The target was Replication factor A protein 3.

Target sequence: MSSSRYVTKQISEVAPTDSRVSIIGNVVKTDENSFVLDDGTGKIEVTSDIQVEMNKLIRIFCSVVDEKLKADIIQDVNELDLNLFKKVKELYNKAGV

Starting nanobody, numbered sequentially along the chain: QVQLVESGGGLVQAGGTLKLSCAASGSISSINEMAWYRQAPGKQRELVASINYKGNTNYADSVKGRFTISKDNAENTLYLRMNSLKPEDTAVYYCKAEKRTGLLLWDYWGQGTQVTVSS

This is the structural model for those sequences.
């Protein structure tokens, strides 16, 4: 059965061939119908009807449609998500990428 | 893949004018936005001005009316004309290019050029 499950990825791993992904990142730019997330591994523009706050750390669940990432669900991060985000950021910085 | 080289910094008296240049080379297709940032000693790097591929500009409040960003697409060169310079403008100025590759945006930075404004 085709699942509506979202696959958690760091931003650098998101590809046009994905269908549904979950990412965690800081909001680094907002526009009327979009925002940009940065998780330390990459930056990605996200189409959204929902407004988000600048500089807020959020988790989003997205669909890849017509080579665009569209937010389906936007959530506040929980403590586990925050720890994962910090760990990924530390590993990425140490790798020198 | 994108190389950025800043020039045009230097020492200038308060009230003076400087023009910074940033030459872009390499894989420069799909540049979404270019910007100038600056960093004074002991401070965080801050956005000064940006210009996107459609020509829309944005400026920090502290420089509005004094600085002008522009881009020469034929020369792949970003400019920052800085008028009415103040000692508070003293900083290293960095050029940034944001390139779109597929779904992702990638930042490329120059090495910076020093601007020193004496009173």
């Amino acid at each position: 059965m085709s699942s509506s499950r979202y696959v958690t990825k760091q931003i650098s791993e998101v590809a046009p061939t994905d269908s549904r992904v979950s990412i965690i990142g800081n909001v680094v730019k907002t526009d009327e119908n979009s925002f940009v997330l940065d998780d330390g591994t990459g930056k990605i523009e996200v189409t959204s009807d929902i407004q988000v706050e600048m500089n807020k750390l959020i988790r989003i669940f997205c669909s890849v449609v017509d080579e665009k990432l569209k937010a389906d669900i936007i959530q506040d991060v929980n403590e586990l998500d925050l720890n994962l985000f910090k760990k990924v950021k530390e590993l990425y910085n140490k790798a020198g990428v | 893949q994108v190389q950025l080289v800043e020039s045009g910094g230097g020492l200038v008296q308060a009230g003076g004018t400087l023009k910074l240049s940033c030459a872009a080379s390499g894989s420069i297709s799909s540049i979404n936005e270019m910007a100038w940032y600056r960093q004074a000693p002991g401070k965080q790097r801050e956005l000064v001005a940006s210009i996107n591929y459609k020509g829309n500009t944005n400026y920090a409040d502290s420089v509005k009316g004094r600085f002008t960003i522009s881009k020469d697409n034929a020369e792949n060169t970003l400019y920052l004309r800085m008028n009415s310079l103040k000692p508070e403008d003293t900083a290293v100025y960095y050029c940034k290019a944001e390139k779109r590759t597929g779904l992702l945006l990638w930042d490329y930075w120059g090495q910076g050029t020093q601007v020193t404004v004496s009173s």

All structures and outcomes here came from model predictions, and none from experiment.

The first mutant, with asparagine in place of Arg100 and phenylalanine in place of Leu104, was predicted to bind far worse than the starting baseline. In the binder's CDR3, Arg100 had formed a salt bridge with target Glu45, and Leu104 had packed against target Ile11, Ser12 and Ile44. The mutant could not be placed reliably; lost charge, added bulk or both may have been responsible.

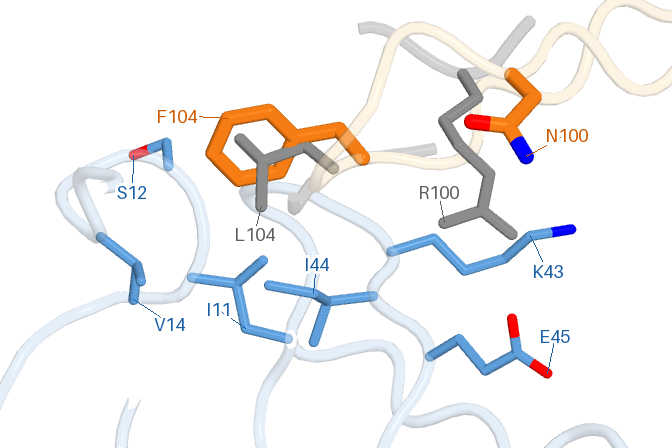
Phe104 and Asn100 near target Ile11, Ile44 and Glu45, with old side chains gray, new ones orange and target residues blue. Throughout, dashed lines are the polar contacts of just the one model drawn; only those that persist from model to model count as bonds in the text.

Phenylalanine in place of Asn32 (CDR1) and arginine in place of Asn56 (CDR2) gave a predicted gain. Neither asparagine had made steady contact. Phe32 now lay against target Val36 and Glu45, while Arg56 formed a salt bridge with target Asp31. Binder Glu33 and Glu98 gained contacts with target Lys29, though binder Asp107 lost its packing on target Lys43. Both substitutions entered the baseline, their separate contributions unknown.

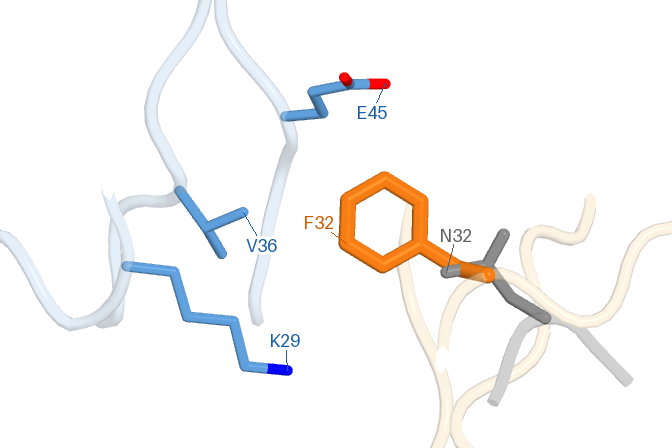
Phenylalanine in place of Asn32, with target Lys29, Val36 and Glu45.

Glycine in place of Leu105, with glutamine in place of Asp107, was computed to be strongly unfavorable. Leu105 had packed on target Val36 and Lys43, its backbone hydrogen-bonded to that of Lys43, and Asp107 had paired with the lysine's charge. No dependable pose emerged, perhaps because glycine removed packing and loosened the backbone while glutamine removed the charge.

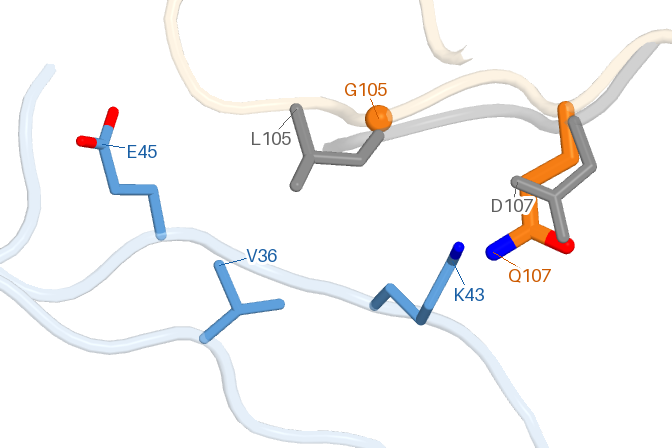
Gly105 and Gln107 laid onto the earlier pose, with target Val36, Lys43 and Glu45.

With leucine in place of Glu33 and glutamine in place of Leu103, the design was far inferior by the score. Glu33 had formed a salt bridge with target Lys29, and Leu103 had rested on target Val14, Ala15, Pro16, Glu67 and Lys68. The binder's position became uncertain, plausibly because a charge pair was gone and a polar amide faced a partly nonpolar patch.

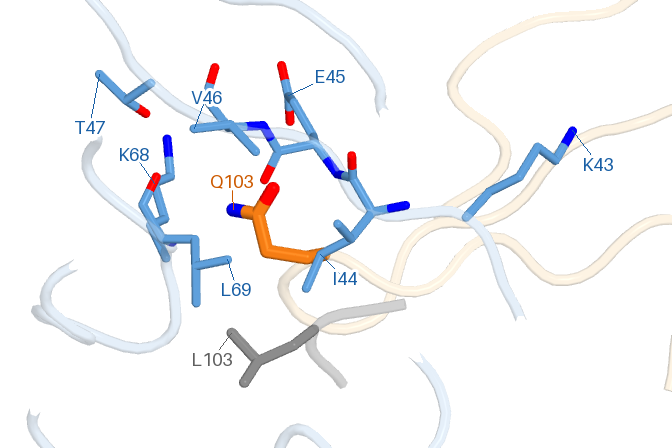
Gln103 laid onto the earlier pose, with target Ile44, Lys68 and Leu69.

Tyrosine in place of Leu103 and glutamate in place of Leu105 brought a large predicted loss. Both leucines had supplied nonpolar packing, and the model found no convincing arrangement without them. The rigid ring may have fitted poorly around target Pro16, or the carboxylate may have been ill suited to target Val36.

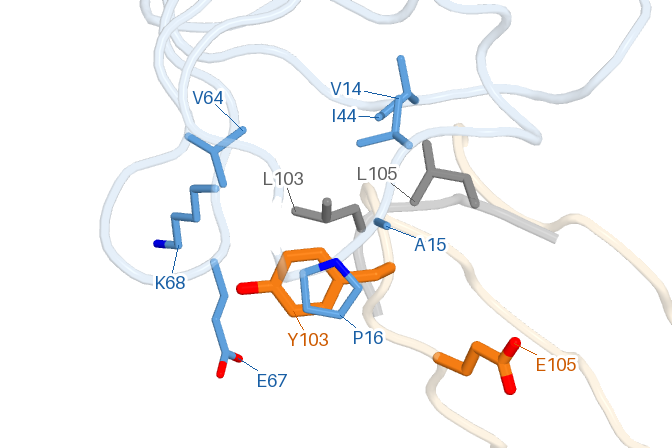
Tyr103 and Glu105, with target Val14, Ala15, Pro16 and Ile44.

A mutant with glutamate in place of Tyr53 (CDR2) and aspartate in place of Leu103 was predicted to bind much worse. Tyr53 had only grazed target Glu45, but an acid there risked repulsion. Aspartate offered little to the patch that Leu103 had covered, which also included an acid, target Glu67. No trustworthy pose remained.

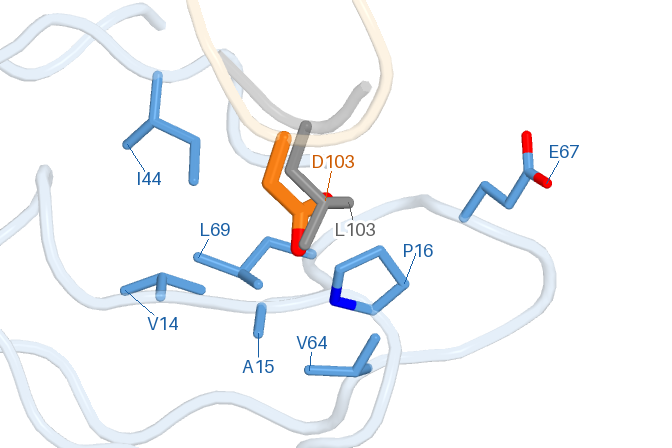
Asp103 laid onto the earlier pose, with target Pro16, Ile44 and Glu67.

Histidine in place of Arg100 and tyrosine in place of Leu105 were together computed to be highly unfavorable. The binding mode was unresolved. Histidine, shorter and mostly neutral, was probably a poor partner for target Glu45, and tyrosine may have crowded the backbone pairing with target Lys43.

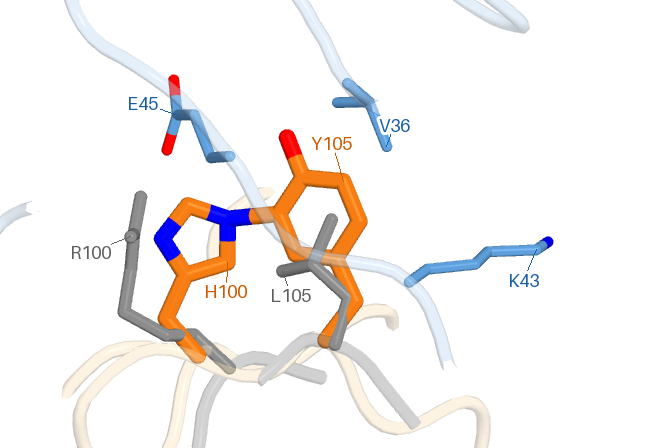
Tyr105 and His100, with target Val36, Lys43 and Glu45.

Tyrosine in place of Phe32, alongside glycine in place of Asn52 (CDR2), was inferior by the score. Tyr32 kept the packing on target Glu45 and added a hydrogen bond to it, but no longer packed on target Val36. Gly52 lost the asparagine's light touch on target Asp31. The new hydrogen bond apparently did not repay these losses.

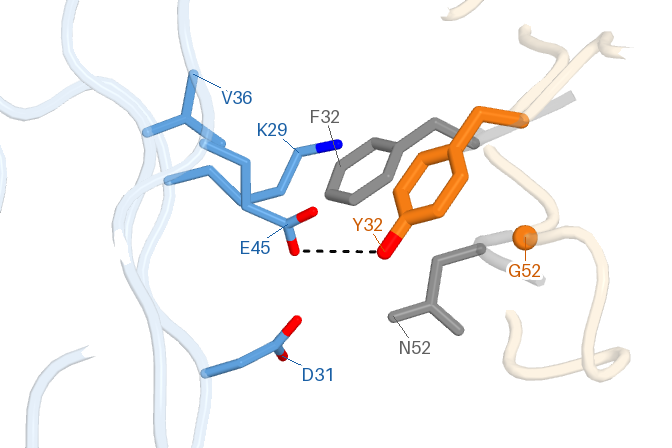
Tyr32 and Gly52, with target Lys29, Asp31, Val36 and Glu45.

A large predicted loss followed from alanine in place of Arg100 and arginine in place of Asp107. The old side chains had formed salt bridges with target Glu45 and Lys43, respectively. Alanine could not supply the first, and arginine would bring a like charge toward the lysine, which may explain why no reliable pose was found.

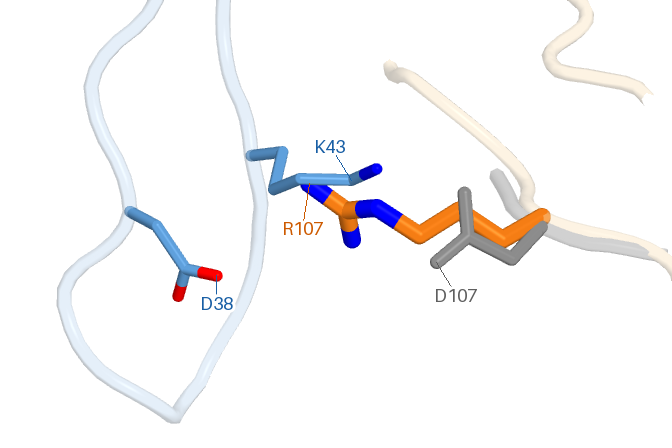
Arg107 laid onto the earlier pose, with target Asp38 and Lys43.

The mutant with serine in place of Gly102 and methionine in place of Leu103 was predicted to bind better. Ser102 brushed target Val14 and Pro16, where glycine had made no steady contact. Met103 kept the leucine's partners and also reached target Ile44, Val64 and Leu69, suggesting that a longer, flexible side chain filled this hydrophobic site more fully. Both substitutions joined the baseline.

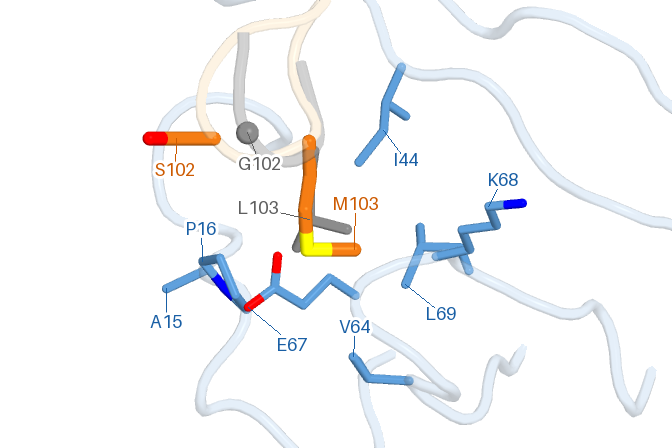
Met103 and Ser102, with target Pro16, Ile44, Val64 and Leu69.

Phenylalanine in place of both Asn52 and Tyr53 was far inferior by the score. In the updated baseline, Asn52 hydrogen-bonded to target Asp31 and Tyr53 to target Glu45, bonds that phenylalanine's side chain cannot make. Phe52 merely skimmed target Lys29, and Phe53 had no steady partner. Binder Phe32 also lost its packing and binder Lys54 its salt bridge with target Asp31, so the disruption spread to neighboring residues.

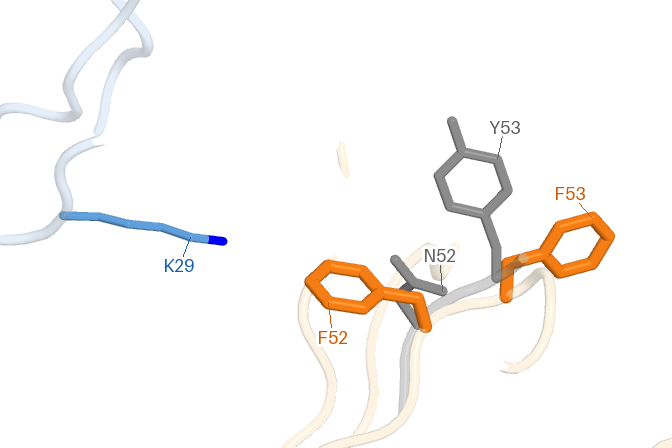
Phe52 and Phe53 with target Lys29, the old binder laid onto the new pose.

Glutamate in place of Arg100, combined with leucine in place of Met103, was computed to be very unfavorable. The model could not settle on a pose. Leucine had been accommodated earlier, so the likelier cause of that was an acid facing target Glu45, although the substitutions were not separated.

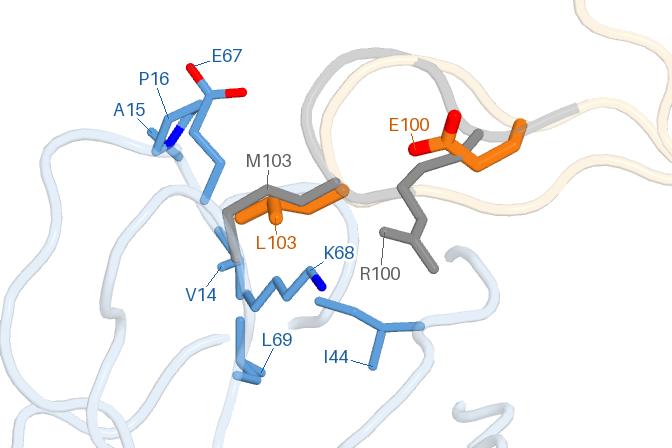
Leu103 and Glu100, with target Pro16, Ile44 and Glu67.

With threonine in place of Glu33 and proline in place of Glu98, the binder was predicted to bind far worse. Both glutamates had paired with target Lys29, and Glu98 also with target Lys43. The placement became doubtful, consistent with the removal of these charges, though proline may also have distorted CDR3.

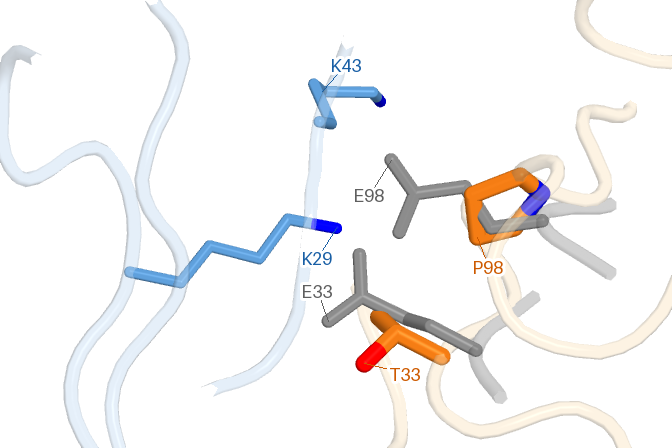
Pro98 and Thr33 laid onto the earlier pose, with target Lys29 and Lys43.

Arginine in place of Leu105 and threonine in place of Asp107 produced a steep predicted loss. Leu105 had packed on target Val36 and Lys43, and Asp107 had offset the lysine's charge. The mutant added a positive charge there while removing a negative one, a plausible reason for the lack of a credible pose.

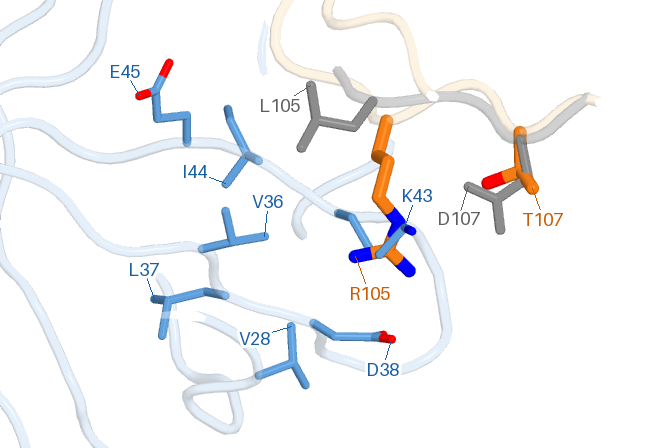
Arg105 and Thr107 laid onto the earlier pose, with target Val36, Asp38 and Lys43.

Histidine in place of Lys54 (CDR2), with leucine in place of Met103, was markedly inferior by the score. The salt bridge to target Asp31 dwindled to a glancing contact, and Leu103 fell short of target Ile44, Val64 and Leu69. Binder Arg100 gained a hydrogen bond to the backbone of target Glu67, evidently too little to compensate.

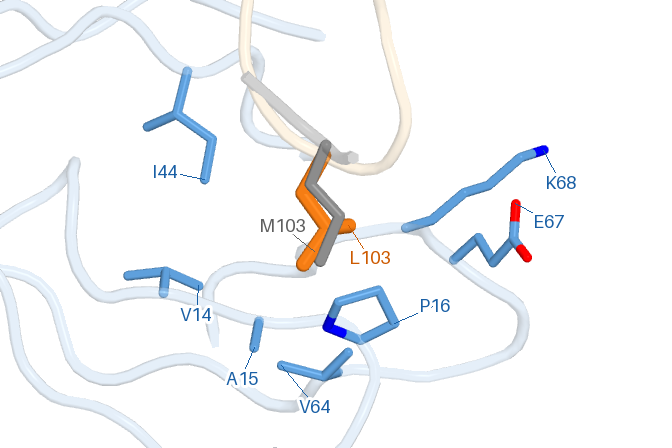
Leucine in place of Met103, with target Pro16, Ile44 and Val64.

Methionine in place of Arg100 and arginine in place of Leu104 were predicted to bind worse. Met100 scarcely met target Glu45, leaving no salt bridge. Arg104 still packed on target Ile11 and Ser12 and hydrogen-bonded to the backbone of target Val14, but both it and binder Met103 lost target Ile44. A pose thus survived without Arg100, with less charge pairing and hydrophobic contact.

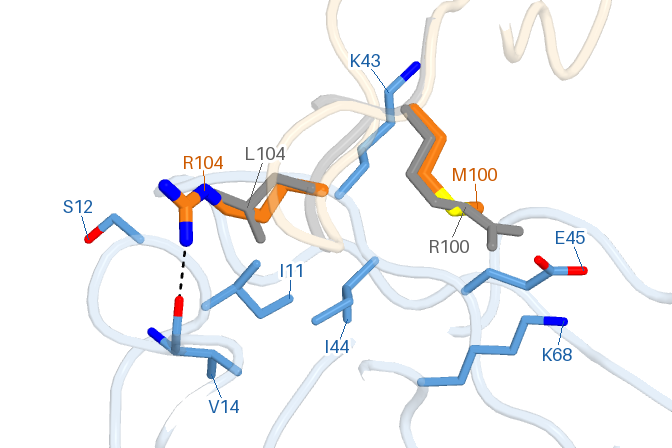
Arg104 and Met100, with target Ile11, Val14, Ile44 and Glu45.

The best design carried Phe32, Arg56, Ser102 and Met103. It was predicted to bind far better than the starting nanobody, and its interface was modelled with confidence.

Final sequence: QVQLVESGGGLVQAGGTLKLSCAASGSISSIFEMAWYRQAPGKQRELVASINYKGRTNYADSVKGRFTISKDNAENTLYLRMNSLKPEDTAVYYCKAEKRTSMLLWDYWGQGTQVTVSS

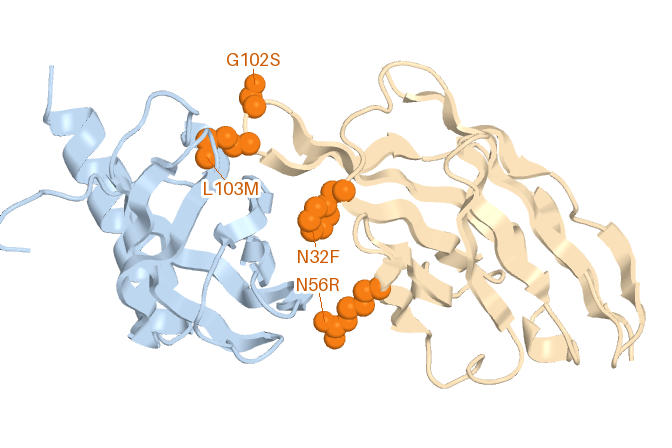
The whole final complex, with the target pale blue, the binder pale orange and side chains that differ from the start as orange spheres.

Substitutions always came in pairs, so preferences at single positions remained inferences. The predictions favored a hydrophobic stretch in the binder's CDR3: flexible Met103 reaching target Ile44, Val64 and Leu69, Leu104 against target Ile11 and Ile44, and Leu105 on target Val36 with its backbone paired to target Lys43. Binder Phe32 added packing on target Val36.

Around this core, the predictions favored complementary charges: acids at binder positions 33, 98 and 107 for target Lys29 and Lys43, Arg100 for target Glu45, and Lys54 and Arg56 for target Asp31. Binder Asn52 and Tyr53 supplied hydrogen bonds to the same two target acids. The predictions disfavored mutants that put charged, polar or aromatic side chains at binder positions 103 to 105, glycine at 105 or nonpolar rings at 52 and 53, and those that neutralized or reversed a salt-bridging charge.